Client: The target is a gamma-glutamylcyclotransferase from Morchella, with a site formed by helices, loops and a short stretch of strand.

Its sequence is: MSSLPRTYYFAYGSNLWRTQMRQRCPQSTLIGTGLLPSYCWFIYTRGYANIRSSAPDDCYGVVYSLTDTDIALLDGYEGAPYVYERVLRDVQMLDDGRVLRCVVYIDRNVKEGVVREEYIKKINDGLKDAYEIPEWWIKRYVRPYVPAVA

My 66-residue minibinder starts as: EVDLKKVKYVSMKLDEEKDTLSLVLEVEGEKREFTKDFDTGEVTADDPNSKLVKELKDYIKSFGQN

Co-folded model of the target and the binder:
């Protein structure tokens, strides 16, 4: 029997935190750390992570493999399509350079905002889990919005 | 505990001026109305004492947390 199709998903927000990702998407599996080129990471007006097209910038994150059930659950958590919209983007994997076509959740609202208090821990725990994301990138793109947790 | 795979989204409306998301969710024939205010982070519902509302509160509160 052929396996069911699986969807690659690029996470750059609180789903970097593997405990949360396992709870949200129980059948998900971690593929590895990836780079989404030409996107700038920021906190937007709703106080959560977003990205916007930006030629000089790159966004690091992790790629998960999701079942159809997982993606349906994830759409709920992302408020798709009314809050975040699913798009498809090419992500370059850090380990071997291969390019995976990934679902990415992006909100069209690109106005900067202030991080919500309850989100800070989730991002920092996610960054600890995603240990291959370079510290220079975290300092440059994340730390202006999200303080490190002591 | 509600099985989130059984949640059906009857309607969903984003009011960009108020920055609120209004939803009608249905689980096993029971419909409940929620509003999430992205400015305050507050979730309100049509019947806050309903068992279904209480069970979905954390799910709806997490709604849109990318």
């Amino acid at each position: 029997m052929s396996s069911l199709p699986r969807t690659y998903y690029f996470a750059y927000g609180s789903n970097l935190w593997r405990t949360q990702m396992r709870q949200r998407c129980p059948q998900s599996t971690l593929i590895g750390t990836g780079l989404l080129p030409s996107y700038c990471w920021f906190i937007y007006t709703r106080g959560y992570a977003n990205i916007r097209s930006s030629a000089p910038d790159d966004c690091y994150g992790v790629v998960y493999s999701l079942t159809d059930t997982d993606i349906a659950l994830l759409d709920g958590y992302e408020g798709a399509p009314y809050v975040y919209e699913r798009v498809l983007r090419d992500v370059q994997m850090l380990d071997d350079g291969r390019v995976l076509r990934c679902v990415v959740y992006i909100d069209r609202n690109v106005k900067e905002g202030v991080v919500r208090e309850e989100y800070i821990k989730k991002i920092n725990d996610g960054l600890k889990d995603a240990y291959e994301i370079p510290e220079w990138w975290i300092k440059r793109y994340v730390r202006p919005y999200v303080p490190a947790v002591a | 505990e509600v099985d989130l795979k059984k949640v059906k989204y009857v309607s969903m409306k984003l009011d960009e001026e108020k920055d609120t998301l209004s939803l009608v969710l249905e689980v096993e024939g029971e419909k409940r109305e929620f509003t999430k205010d992205f400015d305050t982070g507050e979730v309100t519902a049509d019947d806050p004492n309903s068992k279904l509302v209480k069970e979905l509160k954390d799910y709806i509160k997490s709604f849109g947390q990318n």

Consultant: All structures and substitution effects here are inferred from computational predictions, not measured. Each design is compared with the best so far, the template.

Client: Rate F63D: does it help, hurt or do nothing?

Consultant: It is predicted to hurt. The loop phenylalanine rests against target G76, whereas aspartate meets target Y77. A small charged group may cover this helix surface poorly.

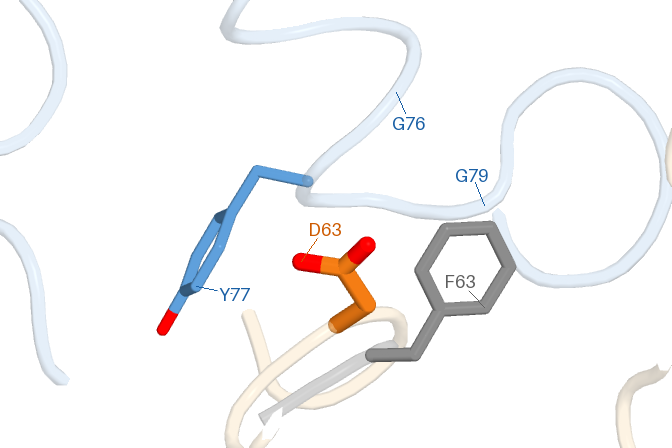
F63D beside target G76, Y77 and G79, with the old side chain gray, the new one orange and target residues blue. Throughout, dashed lines are the polar contacts of just the one model drawn; the text goes by what most predictions agree on, which may be fewer bonds.

Client: For my report, what is the expected effect of M12I/T40E/G64L?

Consultant: Binding is expected to diminish greatly, and no reliable pose emerges. In the template, strand residue M12 touches target Y82, while the loop backbones of T40 and G64 hydrogen-bond to target R116 and Y77, respectively. Leucine may not fit where glycine does, but its effect is not isolated.

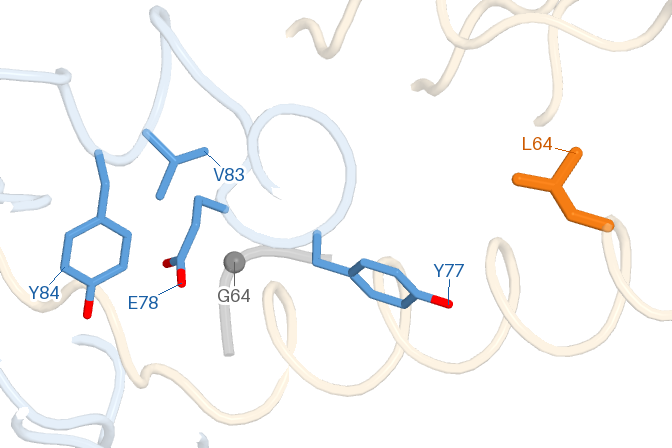
G64L overlaid on the template's pose, near target Y77, E78, V83 and Y84.

Client: Evaluate Y9R/D19W against the template.

Consultant: It probably underperforms. Both are strand positions. Binder residue 9 still touches target G76, but W19 lies against target T45 and R46 without aspartate's salt bridge to R46. Losing that charge pair may contribute.

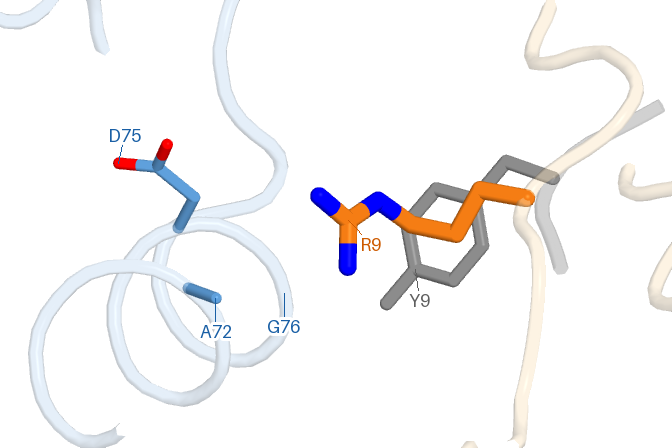
Y9R beside target A72, D75 and G76.

Client: How would you characterise the impact of F63K/N66R on the bound state?

Consultant: It is predicted to be strongly destabilised, with no dependable placement. Lysine removes the ring against target G76. Arginine may be too long to replace the terminal asparagine, which hydrogen-bonds to target Y12 and A49. Either could be responsible.

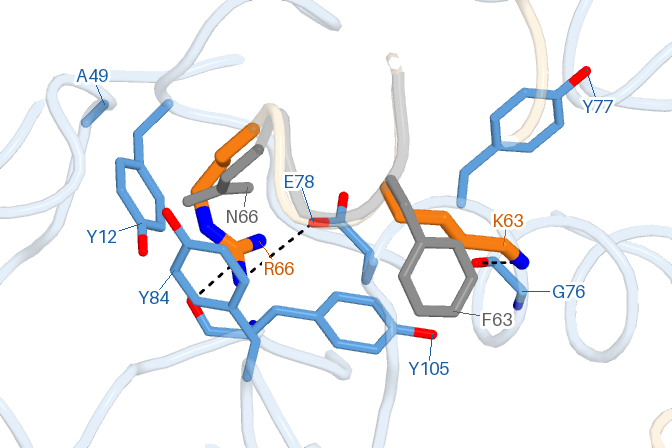
F63K/N66R with target Y12, A49, G76, Y77 and E78.

Client: Is binding gained or reduced with Q65E?

Consultant: Gained, by prediction, so this becomes the template. The loop glutamine hydrogen-bonds to target K122. Glutamate, similar in size but negative, forms salt bridges with target R24 and K122 and adds contact with target Y119. An acid appears to suit this basic patch.

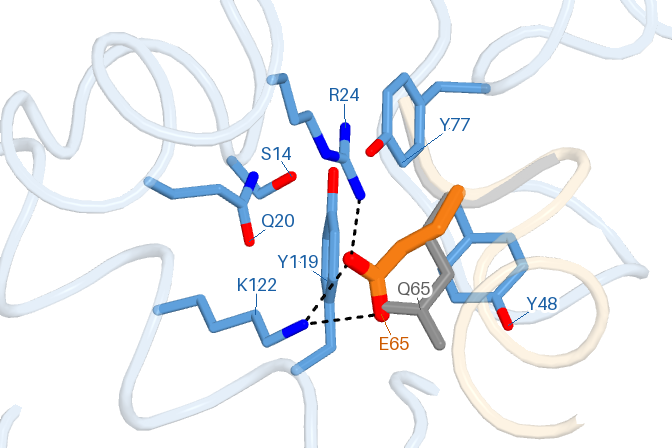
Q65E among target R24, Y48, Y119 and K122.

Client: Does L4K/K5T help or hurt?

Consultant: It is predicted to help, and both loop substitutions carry forward. Binder residue 4 only grazes target L73 and Y77 either way. T5 keeps lysine's contact with target T69 and adds L73, which may suit its methyl group, though neither substitution can take sole credit.

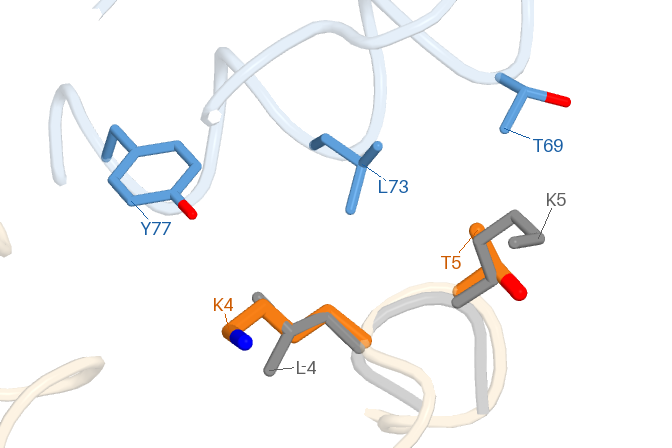
L4K/K5T beside target T69, L73 and Y77.

Client: What should I expect from E65D/N66S?

Consultant: Enhanced binding is expected, making this the template. Aspartate keeps the salt bridges and adds hydrogen bonds to target S14. Serine gives up asparagine's bonds to target Y12 and A49 but makes one to target E78. Their separate contributions are unclear from this design.

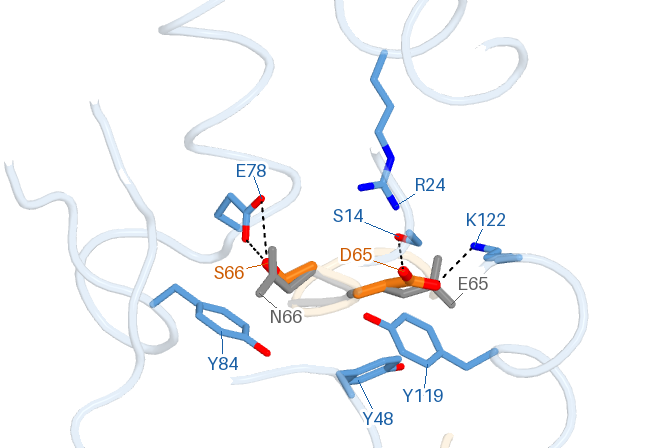
E65D/N66S among target S14, R24, E78 and K122.

Client: How does D65E compare with the template?

Consultant: It probably underperforms. Glutamate retains the salt bridges and regains a backbone bond to target Y77, but loses those to target S14. With charge unchanged, this suggests the shorter acid fits better, at least beside binder S66.

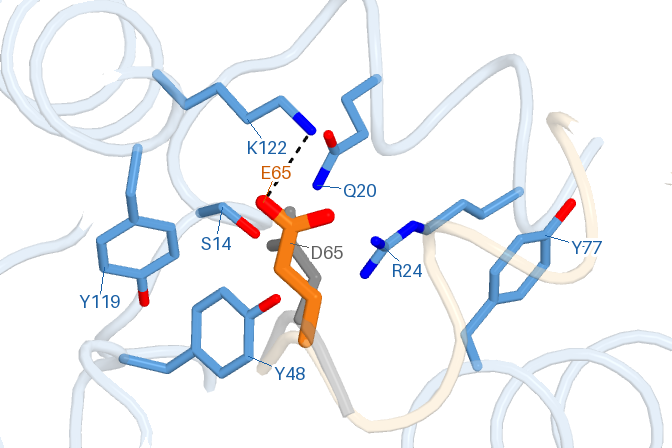
D65E with target S14, R24, Y77 and K122.

Client: What does G41Q/D65E do to the bound state?

Consultant: It is modelled as destabilised. On its strand, Q41 gains a hydrogen bond to target Y48, while binder K36 loses its own. E65 lacks the bonds to target S14 and the salt bridge to target R24, and approaches the like-charged target E118. These costs may outweigh the new contacts.

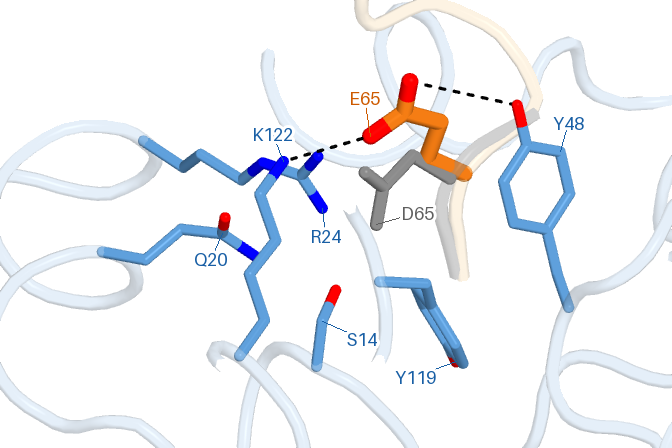
D65E with target S14, R24, Y48 and K122.

Client: Does M12T/D65Q gain or lose binding?

Consultant: Predicted binding falls sharply. Threonine keeps methionine's contact with target Y82 but no longer reaches G79. Neutral Q65 loses the salt bridges and the bonds to target S14. Both losses plausibly matter.

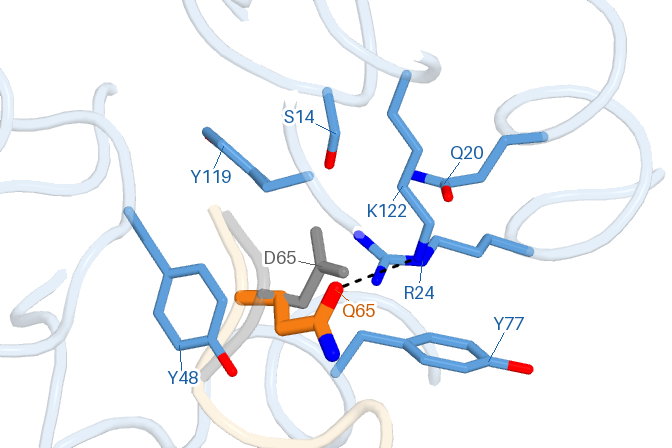
D65Q among target S14, R24, Y48 and K122.

Client: How do you rate M12W/D47Q/S62G?

Consultant: It is predicted to help and becomes the template. Like methionine, W12 lies against target G79 and Y82, but offers a broad aromatic face. In the binder's helix, G62 trades serine's contact with target Y77 for a backbone hydrogen bond to target R24. Binder loop residue 47 makes no lasting contact either way. The gain belongs to the set.

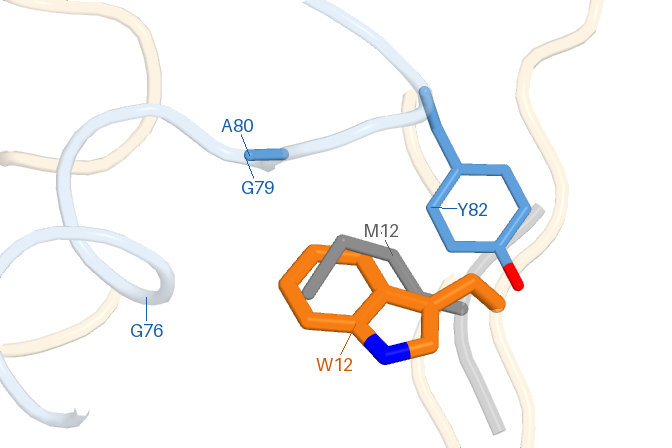
M12W beside target G76, G79, A80 and Y82.

Client: Briefly, what is the expected effect of Y59W/F63I?

Consultant: Binding is expected to diminish. Helix residue W59 stays against target Y77 and adds a hydrogen bond to it, but I63 touches only Y77, where phenylalanine also covers target G76. That resembles F63D, suggesting the ring matters, although W59 could contribute.

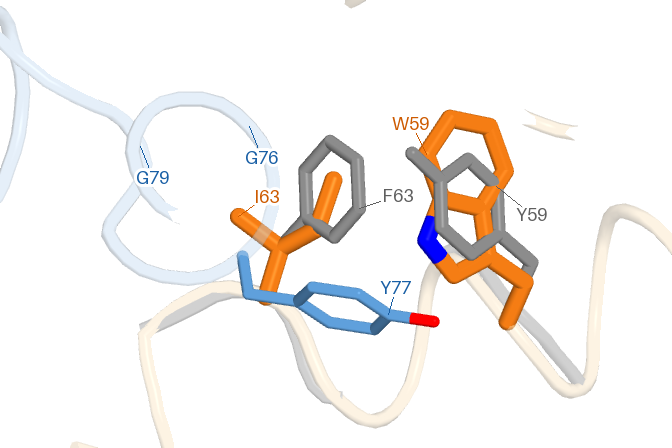
Y59W/F63I beside target G76, Y77 and G79.

Client: Evaluate F38M/F63Y/S66D against the template.

Consultant: It probably underperforms by a wide margin, and its placement is uncertain. The template's loop residue F38 nestles against target R46, Y48 and V83, and S66 bonds to target E78. Methionine loses the ring, aspartate might repel E78, and tyrosine adds a hydroxyl near target G76 and Y77. The cause is unresolved.

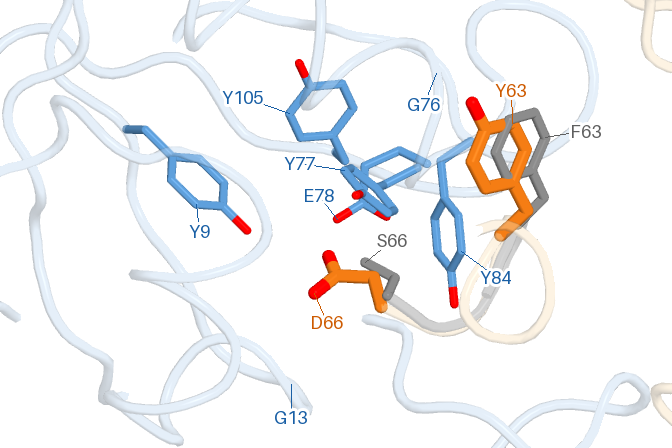
F63Y/S66D with target G13, G76, Y77, E78 and Y84.

Client: How does G41K/D65Q affect the bound state?

Consultant: It is predicted to be greatly destabilised, leaving no trustworthy pose. Glutamine again removes the charge paired with target R24 and K122, while lysine could place a positive charge near target R116.

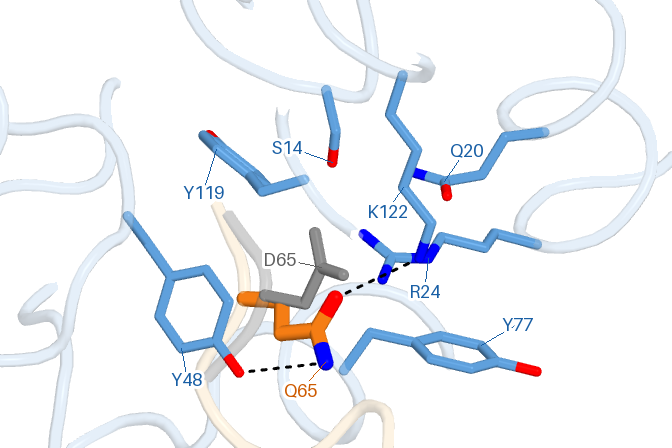
D65Q with target S14, R24, Y119 and K122.

Client: Is binding gained or reduced with D65Y?

Consultant: Reduced, by prediction. Tyrosine touches the same target residues, but without the salt bridges or aspartate's hydrogen bonds to target S14. Filling the space apparently cannot replace that polar pairing.

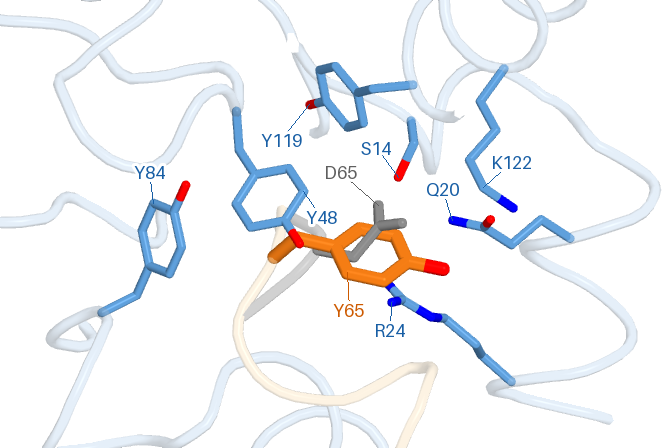
D65Y among target S14, R24, Y48, Y119 and K122.

Client: Is Y9E/K36Y helpful, harmful or neutral?

Consultant: Very harmful, by prediction, with no settled pose. On the template's strands, Y9 only brushes target G76, while K36 hydrogen-bonds to target Y48. A rigid ring may not reproduce flexible lysine's bond, though the added charge of E9 could also matter.

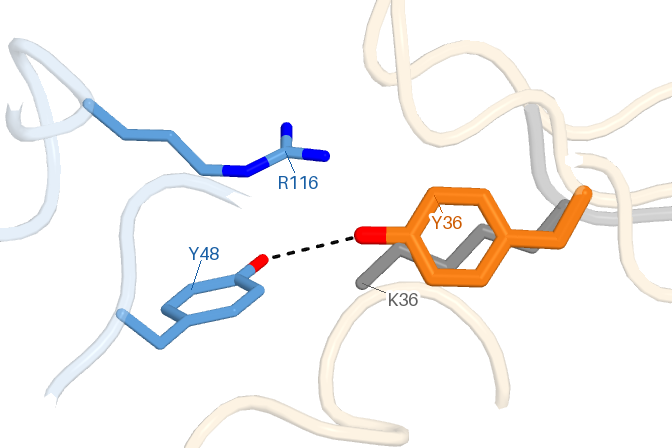
K36Y beside target Y48 and R116.

Client: What effect should I report for D19L/T40M?

Consultant: Binding is expected to diminish greatly, and the new contacts cannot be placed reliably. Leucine cannot keep aspartate's salt bridge to target R46, and methionine adds bulk where threonine just skims target R116. Both positions change only alongside other substitutions, so the cause stays uncertain.

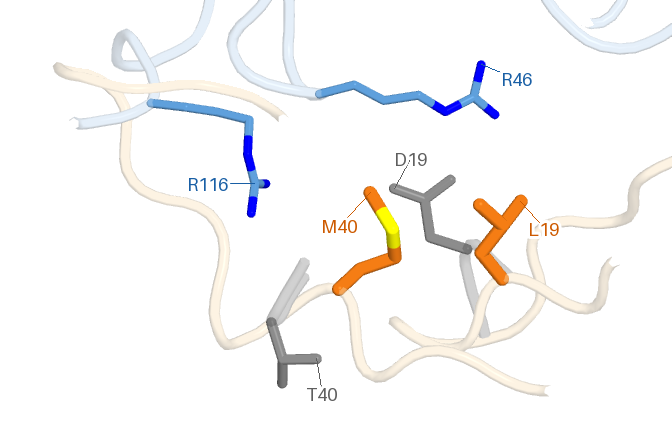
D19L/T40M overlaid on the template's pose, near target R46 and R116.

Client: Which design is best overall?

Consultant: The one carrying L4K/K5T/M12W/D47Q/S62G/Q65D/N66S. It is predicted to be far better than the start, with a confidently modelled interface.

Its sequence is: EVDKTKVKYVSWKLDEEKDTLSLVLEVEGEKREFTKDFDTGEVTADQPNSKLVKELKDYIKGFGDS

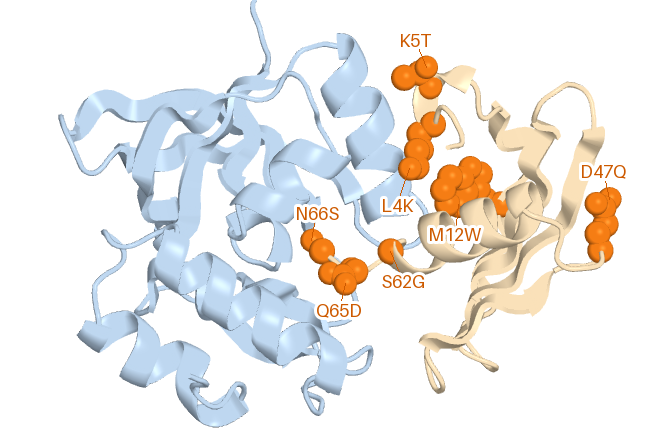
The final complex, with the target pale blue, the binder pale orange and side chains that differ from the start as orange spheres.

Client: What does this target want from a binder?

Consultant: Most clearly, the predictions favor an acid at binder position 65, preferably aspartate, pairing with target R24 and K122 and bonding to target S14. Around it, they favor phenylalanine at 63 over target G76 and Y77. Combined substitutions also point to small neighbours: binder G62, G64 and S66 all hydrogen-bond through their backbones.

Elsewhere the evidence also comes from combinations, so it is more tentative. The favored binder has T5 against target L73, aromatic W12 over target G79 and Y82, and F38 against target R46, Y48 and V83. It keeps acidic D19 for target R46 and K36 as a hydrogen-bond partner for target Y48.

The predictions argue against removing the binder's acids at 19 and 65, replacing F63, or putting bulky residues at 40, 41, 64 or 66. An added contact does not reliably repay a lost one.